# Mutating a minibinder against Aphanomyces peptide deformylase

Target, peptide deformylase from Aphanomyces: MGKQSRNKKKQRAIAMHRLVYLGNSALRKMSVPVKDVKEIVPIVKSMKSIVREYQGLGLAAPQIGVNQRFFLMIEQVPGDEDAEFTYEAVINPVITSASSTVTKDFEGCLSFPGYQGIVPRASEIQVAYTTLDGRKVENRTLTDLHARVFQHELDHLDGVMFLDKSDISALIHEDEFRNMDTLDLHLLLKDD

Starting binder: MTELEKRILEKQRRDYKKFIENGYSKEEALKIIEHFALVEGWEPREKLIYYKVWLKLKKEVLQ

All structures and binding outcomes here are computed predictions, not measurements.

## Helix 1 and the target's 180s

Trial 1. If you make Asp15Ala in this binder, predicted binding stays put. Binder Asp15 hydrogen bonds to target Thr182 but sits near the like charge of target Asp181. Alanine only grazes Thr182, so the lost bonds may be offset by reduced repulsion. The starting design remains the parent sequence, the best so far on which each trial is built.

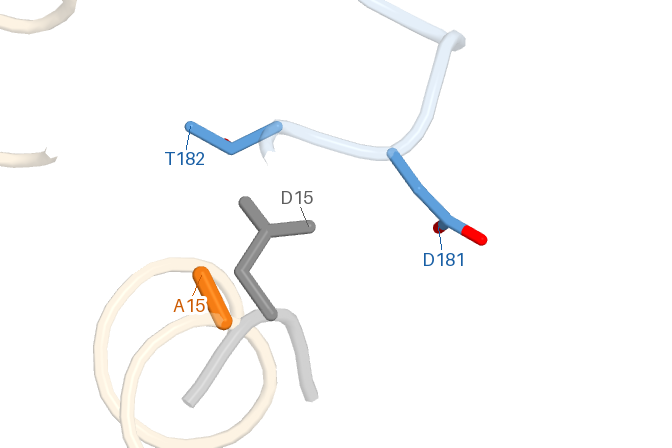
Asp15Ala beside target Asp181 and Thr182, with the old side chain gray, the new one orange and target residues blue. Throughout, dashed lines are the polar contacts of just the one model drawn; the text goes by what most predictions agree on, which may be fewer bonds.

Trial 2. If Phe19Tyr is made, binding is predicted to be poorer. Binder Phe19 rests against target Thr182, Leu183 and His186. Tyrosine adds a hydrogen bond to the Thr182 backbone and trades the His186 packing for another. These bonds may not repay the cost of taking a hydroxyl out of water.

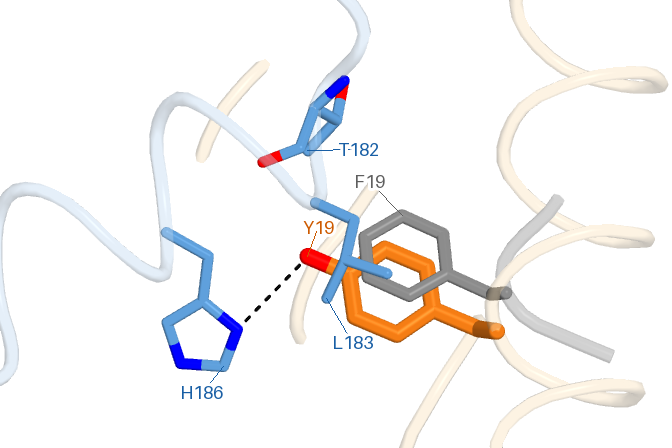
Phe19Tyr with target Thr182, Leu183 and His186.

Trial 3. The Phe19Pro variant looks like a worse binder than the parent sequence in the prediction. Of the ring's target partners, proline keeps only Leu183. It also lacks a backbone NH, so it probably disturbs helix 1 while covering less surface.

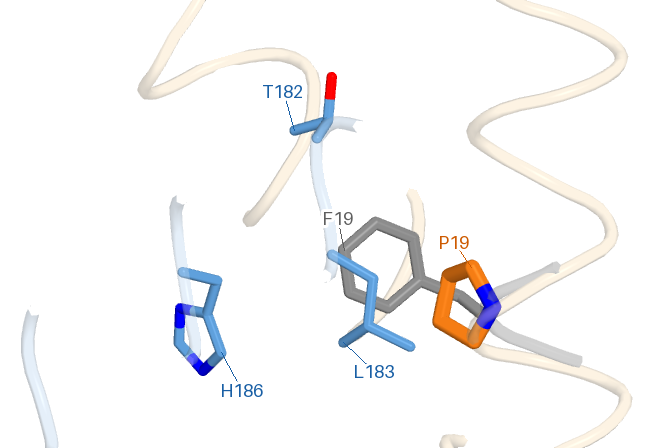
Phe19Pro with target Thr182, Leu183 and His186.

Trial 4. In silico, Phe19His should lower affinity for the target. Histidine hydrogen bonds to target Thr182 and still meets Leu183, but no longer lies against His186. Again, a more polar ring seems to bring no advantage.

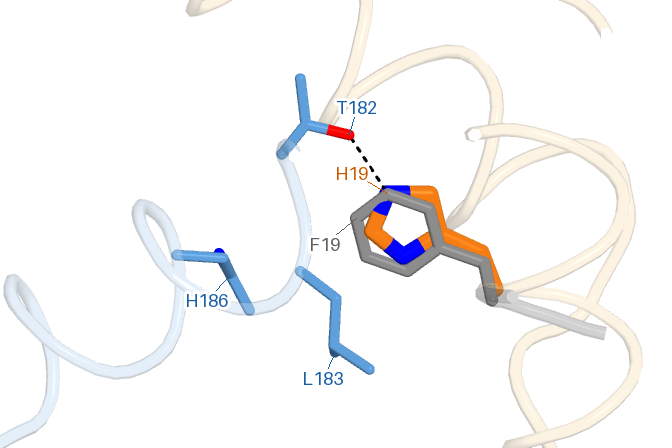
Phe19His with target Thr182, Leu183 and His186.

Trial 5. If you make Asp15Tyr, modelled binding goes down. Tyrosine leans on target Asp181 and Thr182 and bonds to the Met180 backbone, while binder Lys11 shifts from that backbone to target Arg178's. Alanine also lost the Thr182 bonds and redirected Lys11 without penalty, so the ring's bulk is the likelier problem.

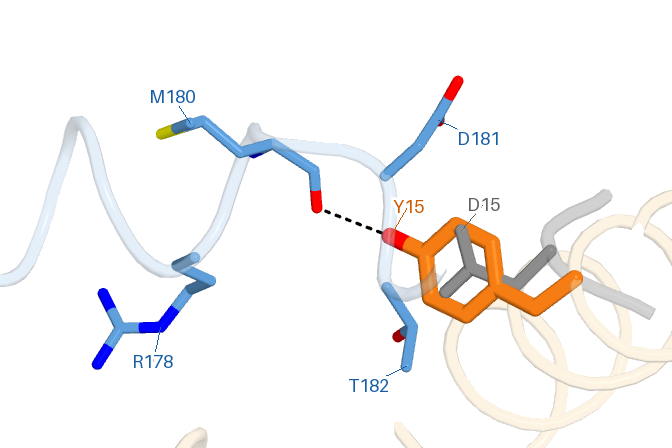
Asp15Tyr with target Arg178, Met180, Asp181 and Thr182.

Trial 6. If Phe19Trp+Pro44Gln is made, binding is expected to be comparable. Tryptophan keeps phenylalanine's packing partners and hydrogen bonds to target Thr182, and Gln44, in the binder loop after helix 2, bonds to target Arg178. Meanwhile, binder Asn22 and Tyr24 come off target Leu183, and binder Asp15 loses a bond to Thr182. Gains and losses may cancel, though neither mutation is tested alone.

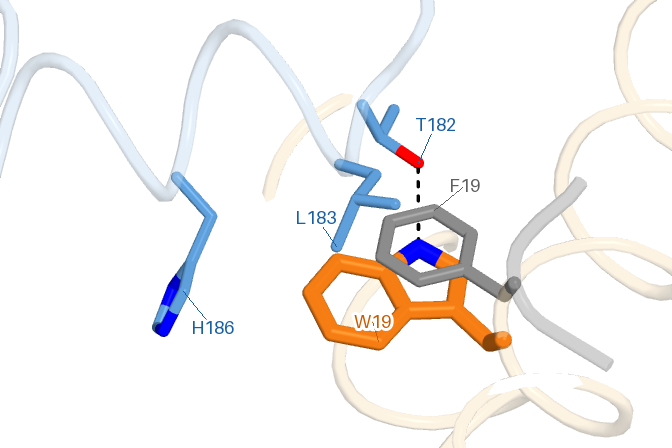
Phe19Trp with target Thr182, Leu183 and His186.

## Around target Leu183 and His186

Trial 7. The Ile32Met variant is predicted to bind neither better nor worse than the parent sequence. Both side chains reach from helix 2 to target His186, suggesting that a branched or a flexible hydrophobic group serves about equally.

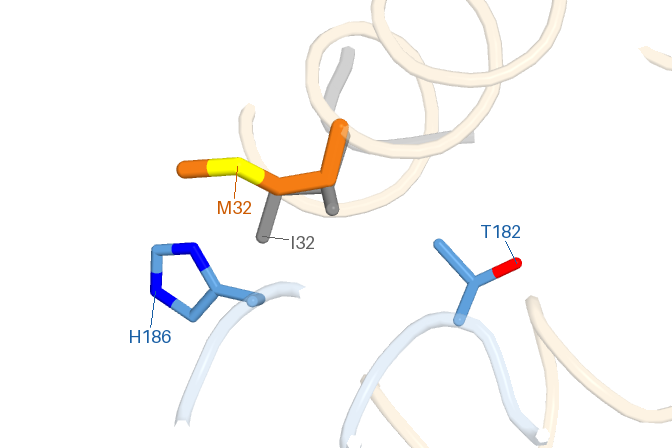
Ile32Met with target Thr182 and His186.

Trial 8. In silico, Phe36Tyr should not alter affinity. This helix 2 ring nestles among target Phe106, Phe177, Thr182, Leu185 and His186. Tyrosine preserves that largely hydrophobic contact, and its hydroxyl picks up no hydrogen bond to the target.

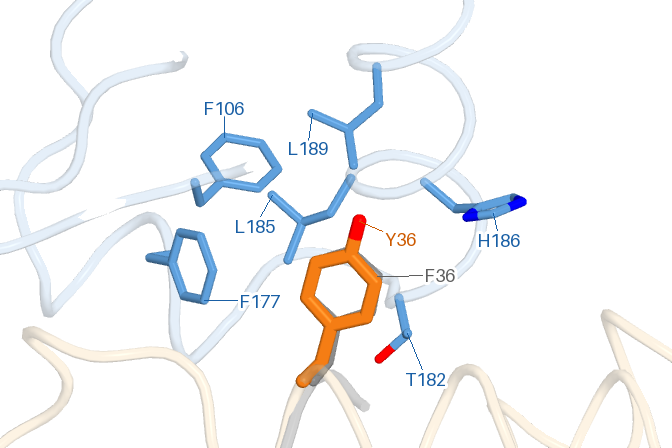
Phe36Tyr with target Phe106, Phe177, Thr182, Leu185, His186 and Leu189.

Trial 9. If you make Asn22Trp, computed binding holds steady. The larger helix 1 side chain extends from target Leu183 to Leu187, but binder Tyr24 leaves Leu183 and hydrogen bonds to target His186. Packing appears to be redistributed with little net gain. The parent sequence is still the starting design.

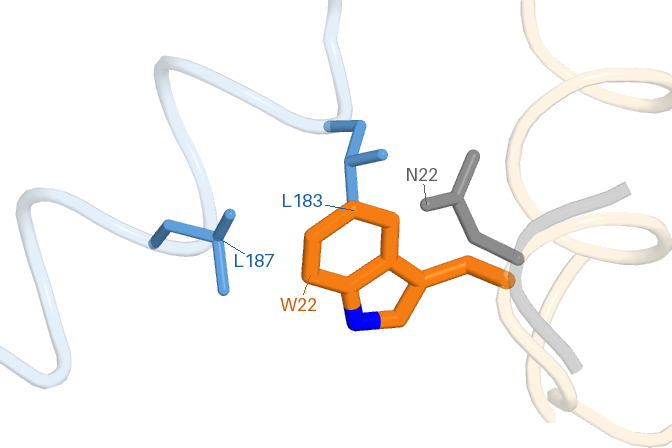
Asn22Trp with target Leu183 and Leu187.

## The end of helix 2

Trial 10. If Gly41Asn is made, binding is predicted to be better. Binder Gly41 only brushes target Gln55, Gly56 and Leu57, and asparagine makes similarly faint contact with target Gln116 and Glu174. These contacts do not explain the gain, although replacing flexible glycine might steady the local backbone. Gly41Asn joins the parent sequence.

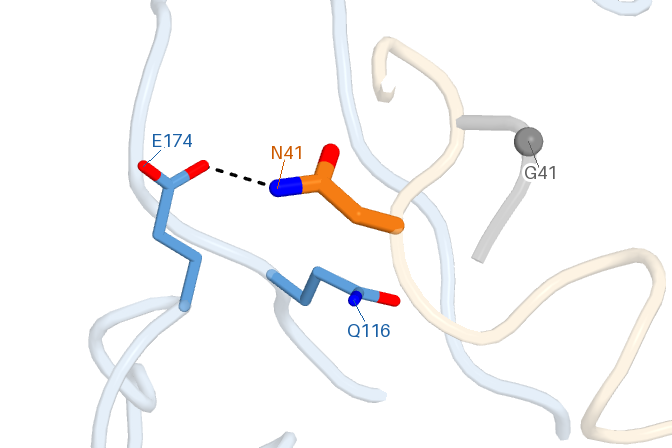
Gly41Asn with target Gln116 and Glu174, the old binder overlaid on the new pose.

## Helix 1 beside target Asp181 and Leu183

Trial 11. The Lys18Pro variant is modelled as a worse binder than the parent sequence. Binder Lys18 forms a salt bridge with target Asp181 and lies along Leu183. Proline loses the bridge and scarcely reaches Leu183, and binder Lys11 loses its bonds to target Met180 and Thr182. Both the missing charge and a distorted helix could contribute.

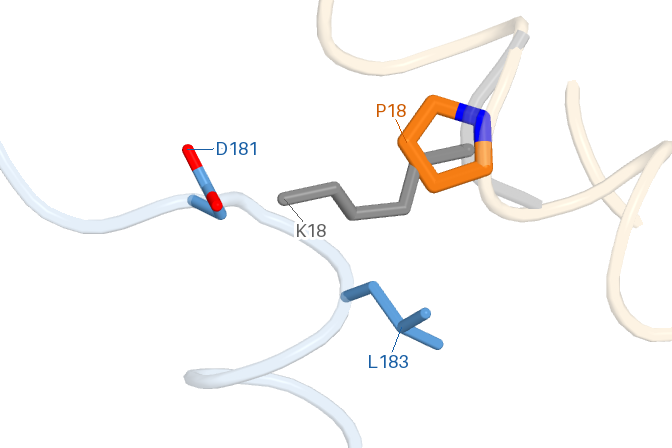
Lys18Pro with target Asp181 and Leu183.

Trial 12. In silico, Phe19Tyr, now on the Gly41Asn background, should leave affinity about the same. Tyrosine again gives up packing against target His186, this time hydrogen bonding to Thr182 and the Leu183 backbone. Elsewhere, binder Glu40 gains a salt bridge to target Arg178 and binder Asn41 bonds to the target backbone at Gln55 and Leu57, while binder Arg45 leaves target Glu53. The cost of this mutation apparently depends on context. Phe19 stays.

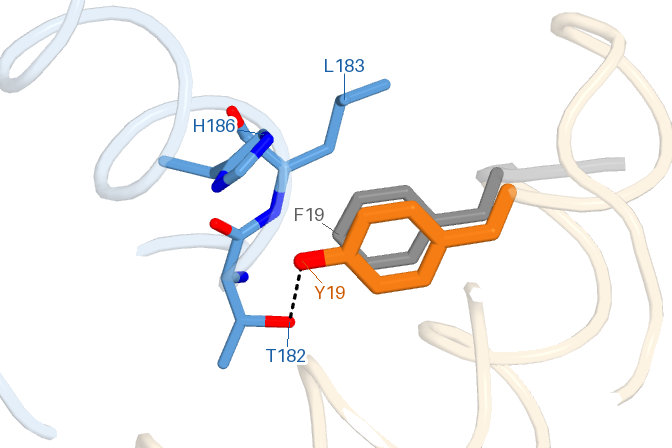
Phe19Tyr with target Thr182, Leu183 and His186.

## Helix 3 and charged contacts across the interface

Trial 13. If you make Glu40Phe+Lys52His, predicted binding is essentially unchanged. On helix 2, Phe40 keeps glutamate's contact with target Phe177 but drops those with Gln116 and Arg178. On helix 3, His52 meets target Ala83, whereas lysine met Glu81. The separate effects are unknown, and neither mutation is kept.

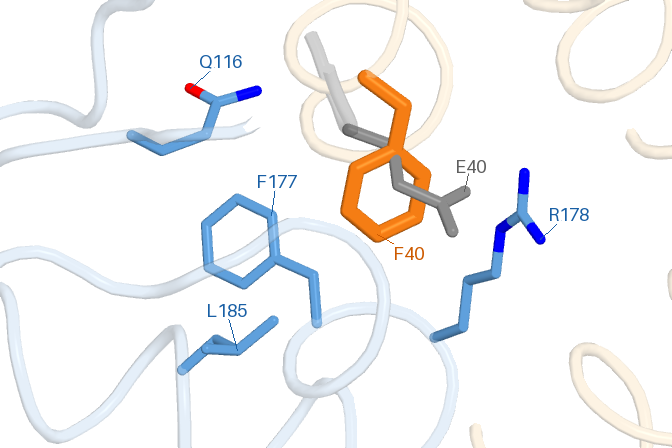
Glu40Phe with target Gln116, Phe177, Arg178 and Leu185.

Trial 14. If Lys18Glu+Leu48Arg is made, binding is expected to be poorer. Binder Glu18 turns the salt bridge with target Asp181 into a meeting of like charges. On helix 3, Arg48 bonds to the backbone of target Ala83 but loses leucine's packing against Phe85 and its backbone bond to Gln55. Repulsion and lost hydrophobic contact are both plausible causes, and this trial cannot separate them.

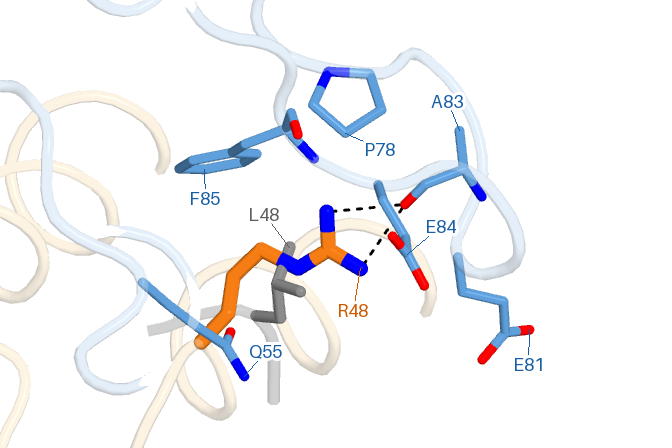
Leu48Arg with target Gln55, Pro78, Glu81, Ala83, Glu84 and Phe85.

Trial 15. The Lys56Gln variant looks like a better binder than the parent sequence in the prediction. Lys56, on helix 3, forms a salt bridge with target Glu81, whereas glutamine has no lasting target contact. Binder Glu40 gains a bridge to target Arg178, and binder Asn41 bonds to the target backbone at Gln55 and Leu57. Binder Arg45 leaves target Glu53, and binder Lys47 loses its bond to Gln55. Much the same rearrangement brought no gain in trial 12, so the contacts leave the cause open. Lys56Gln is carried forward.

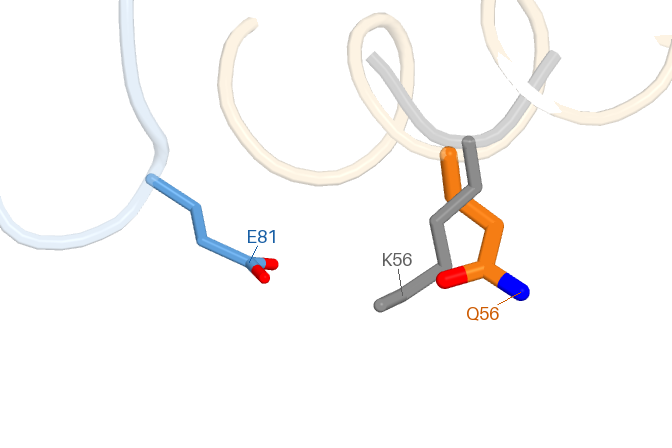
Lys56Gln with target Glu81.

## The turn between helices 2 and 3

Trial 16. In silico, Glu43Asn+Pro44Gly should raise affinity for the target. Binder Glu43 touches target Pro113 and bonds to the Gly114 backbone, but sits near the negative charge of target Glu174. Neutral Asn43 bonds instead to the target backbone at Cys109 and Tyr115. Binder Pro44 rests on target Tyr54 and Gly56, while glycine only skims Tyr54 and Leu110. Binder Val39 also gains contact with target Phe106. Relieved repulsion and a more pliable turn may both help, but neither mutation can be credited alone. Both are kept.

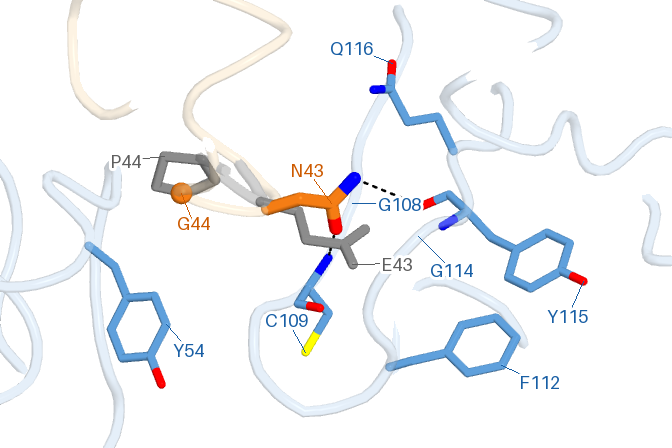
Glu43Asn+Pro44Gly with target Tyr54, Gly108, Cys109, Phe112, Gly114, Tyr115 and Gln116.

## The whole interface

The best design carries Gly41Asn+Glu43Asn+Pro44Gly+Lys56Gln. It is predicted to bind far better than the start, with a confidently modelled interface.

Final binder: MTELEKRILEKQRRDYKKFIENGYSKEEALKIIEHFALVENWNGREKLIYYKVWLQLKKEVLQ

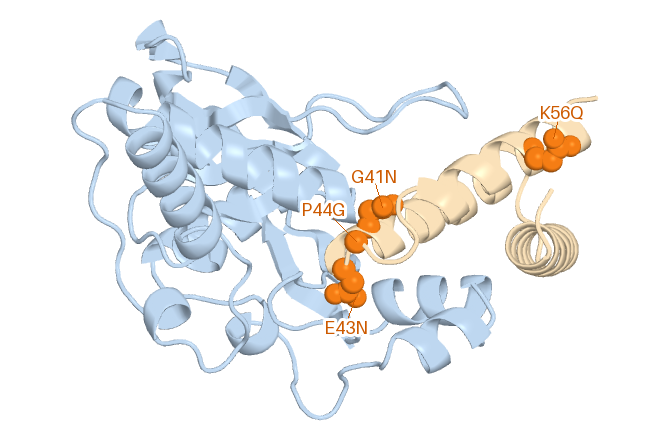
The final complex, with the target pale blue, the binder pale orange and side chains that differ from the start as orange spheres.

The predictions favor a hydrophobic binder face against the target's 180s: phenylalanine at 19, isoleucine or methionine at 32, and phenylalanine or tyrosine at 36. Binder Trp42 lies among target Leu57, Glu107, Gly108, Arg148, Val149 and His152, and binder Tyr51 covers target Val77 and Pro78. Both look like anchors, though neither is varied.

Around these, the favored design keeps positive Lys18 opposite target Asp181, Glu40 opposite target Arg178, and hydrophobic Leu48 against target Phe85. Its predicted gains come with neutral residues: asparagines at 41 and 43 that bond to target backbone, glycine at 44 alongside Asn43, and glutamine at 56.

The predictions argue against proline at binder positions 18 and 19, a bulky ring at 15, histidine at 19, and the Lys18Glu+Leu48Arg pair. Tyrosine at 19 is neutral at best. An extra hydrogen bond or salt bridge does not by itself mean better predicted binding to this target.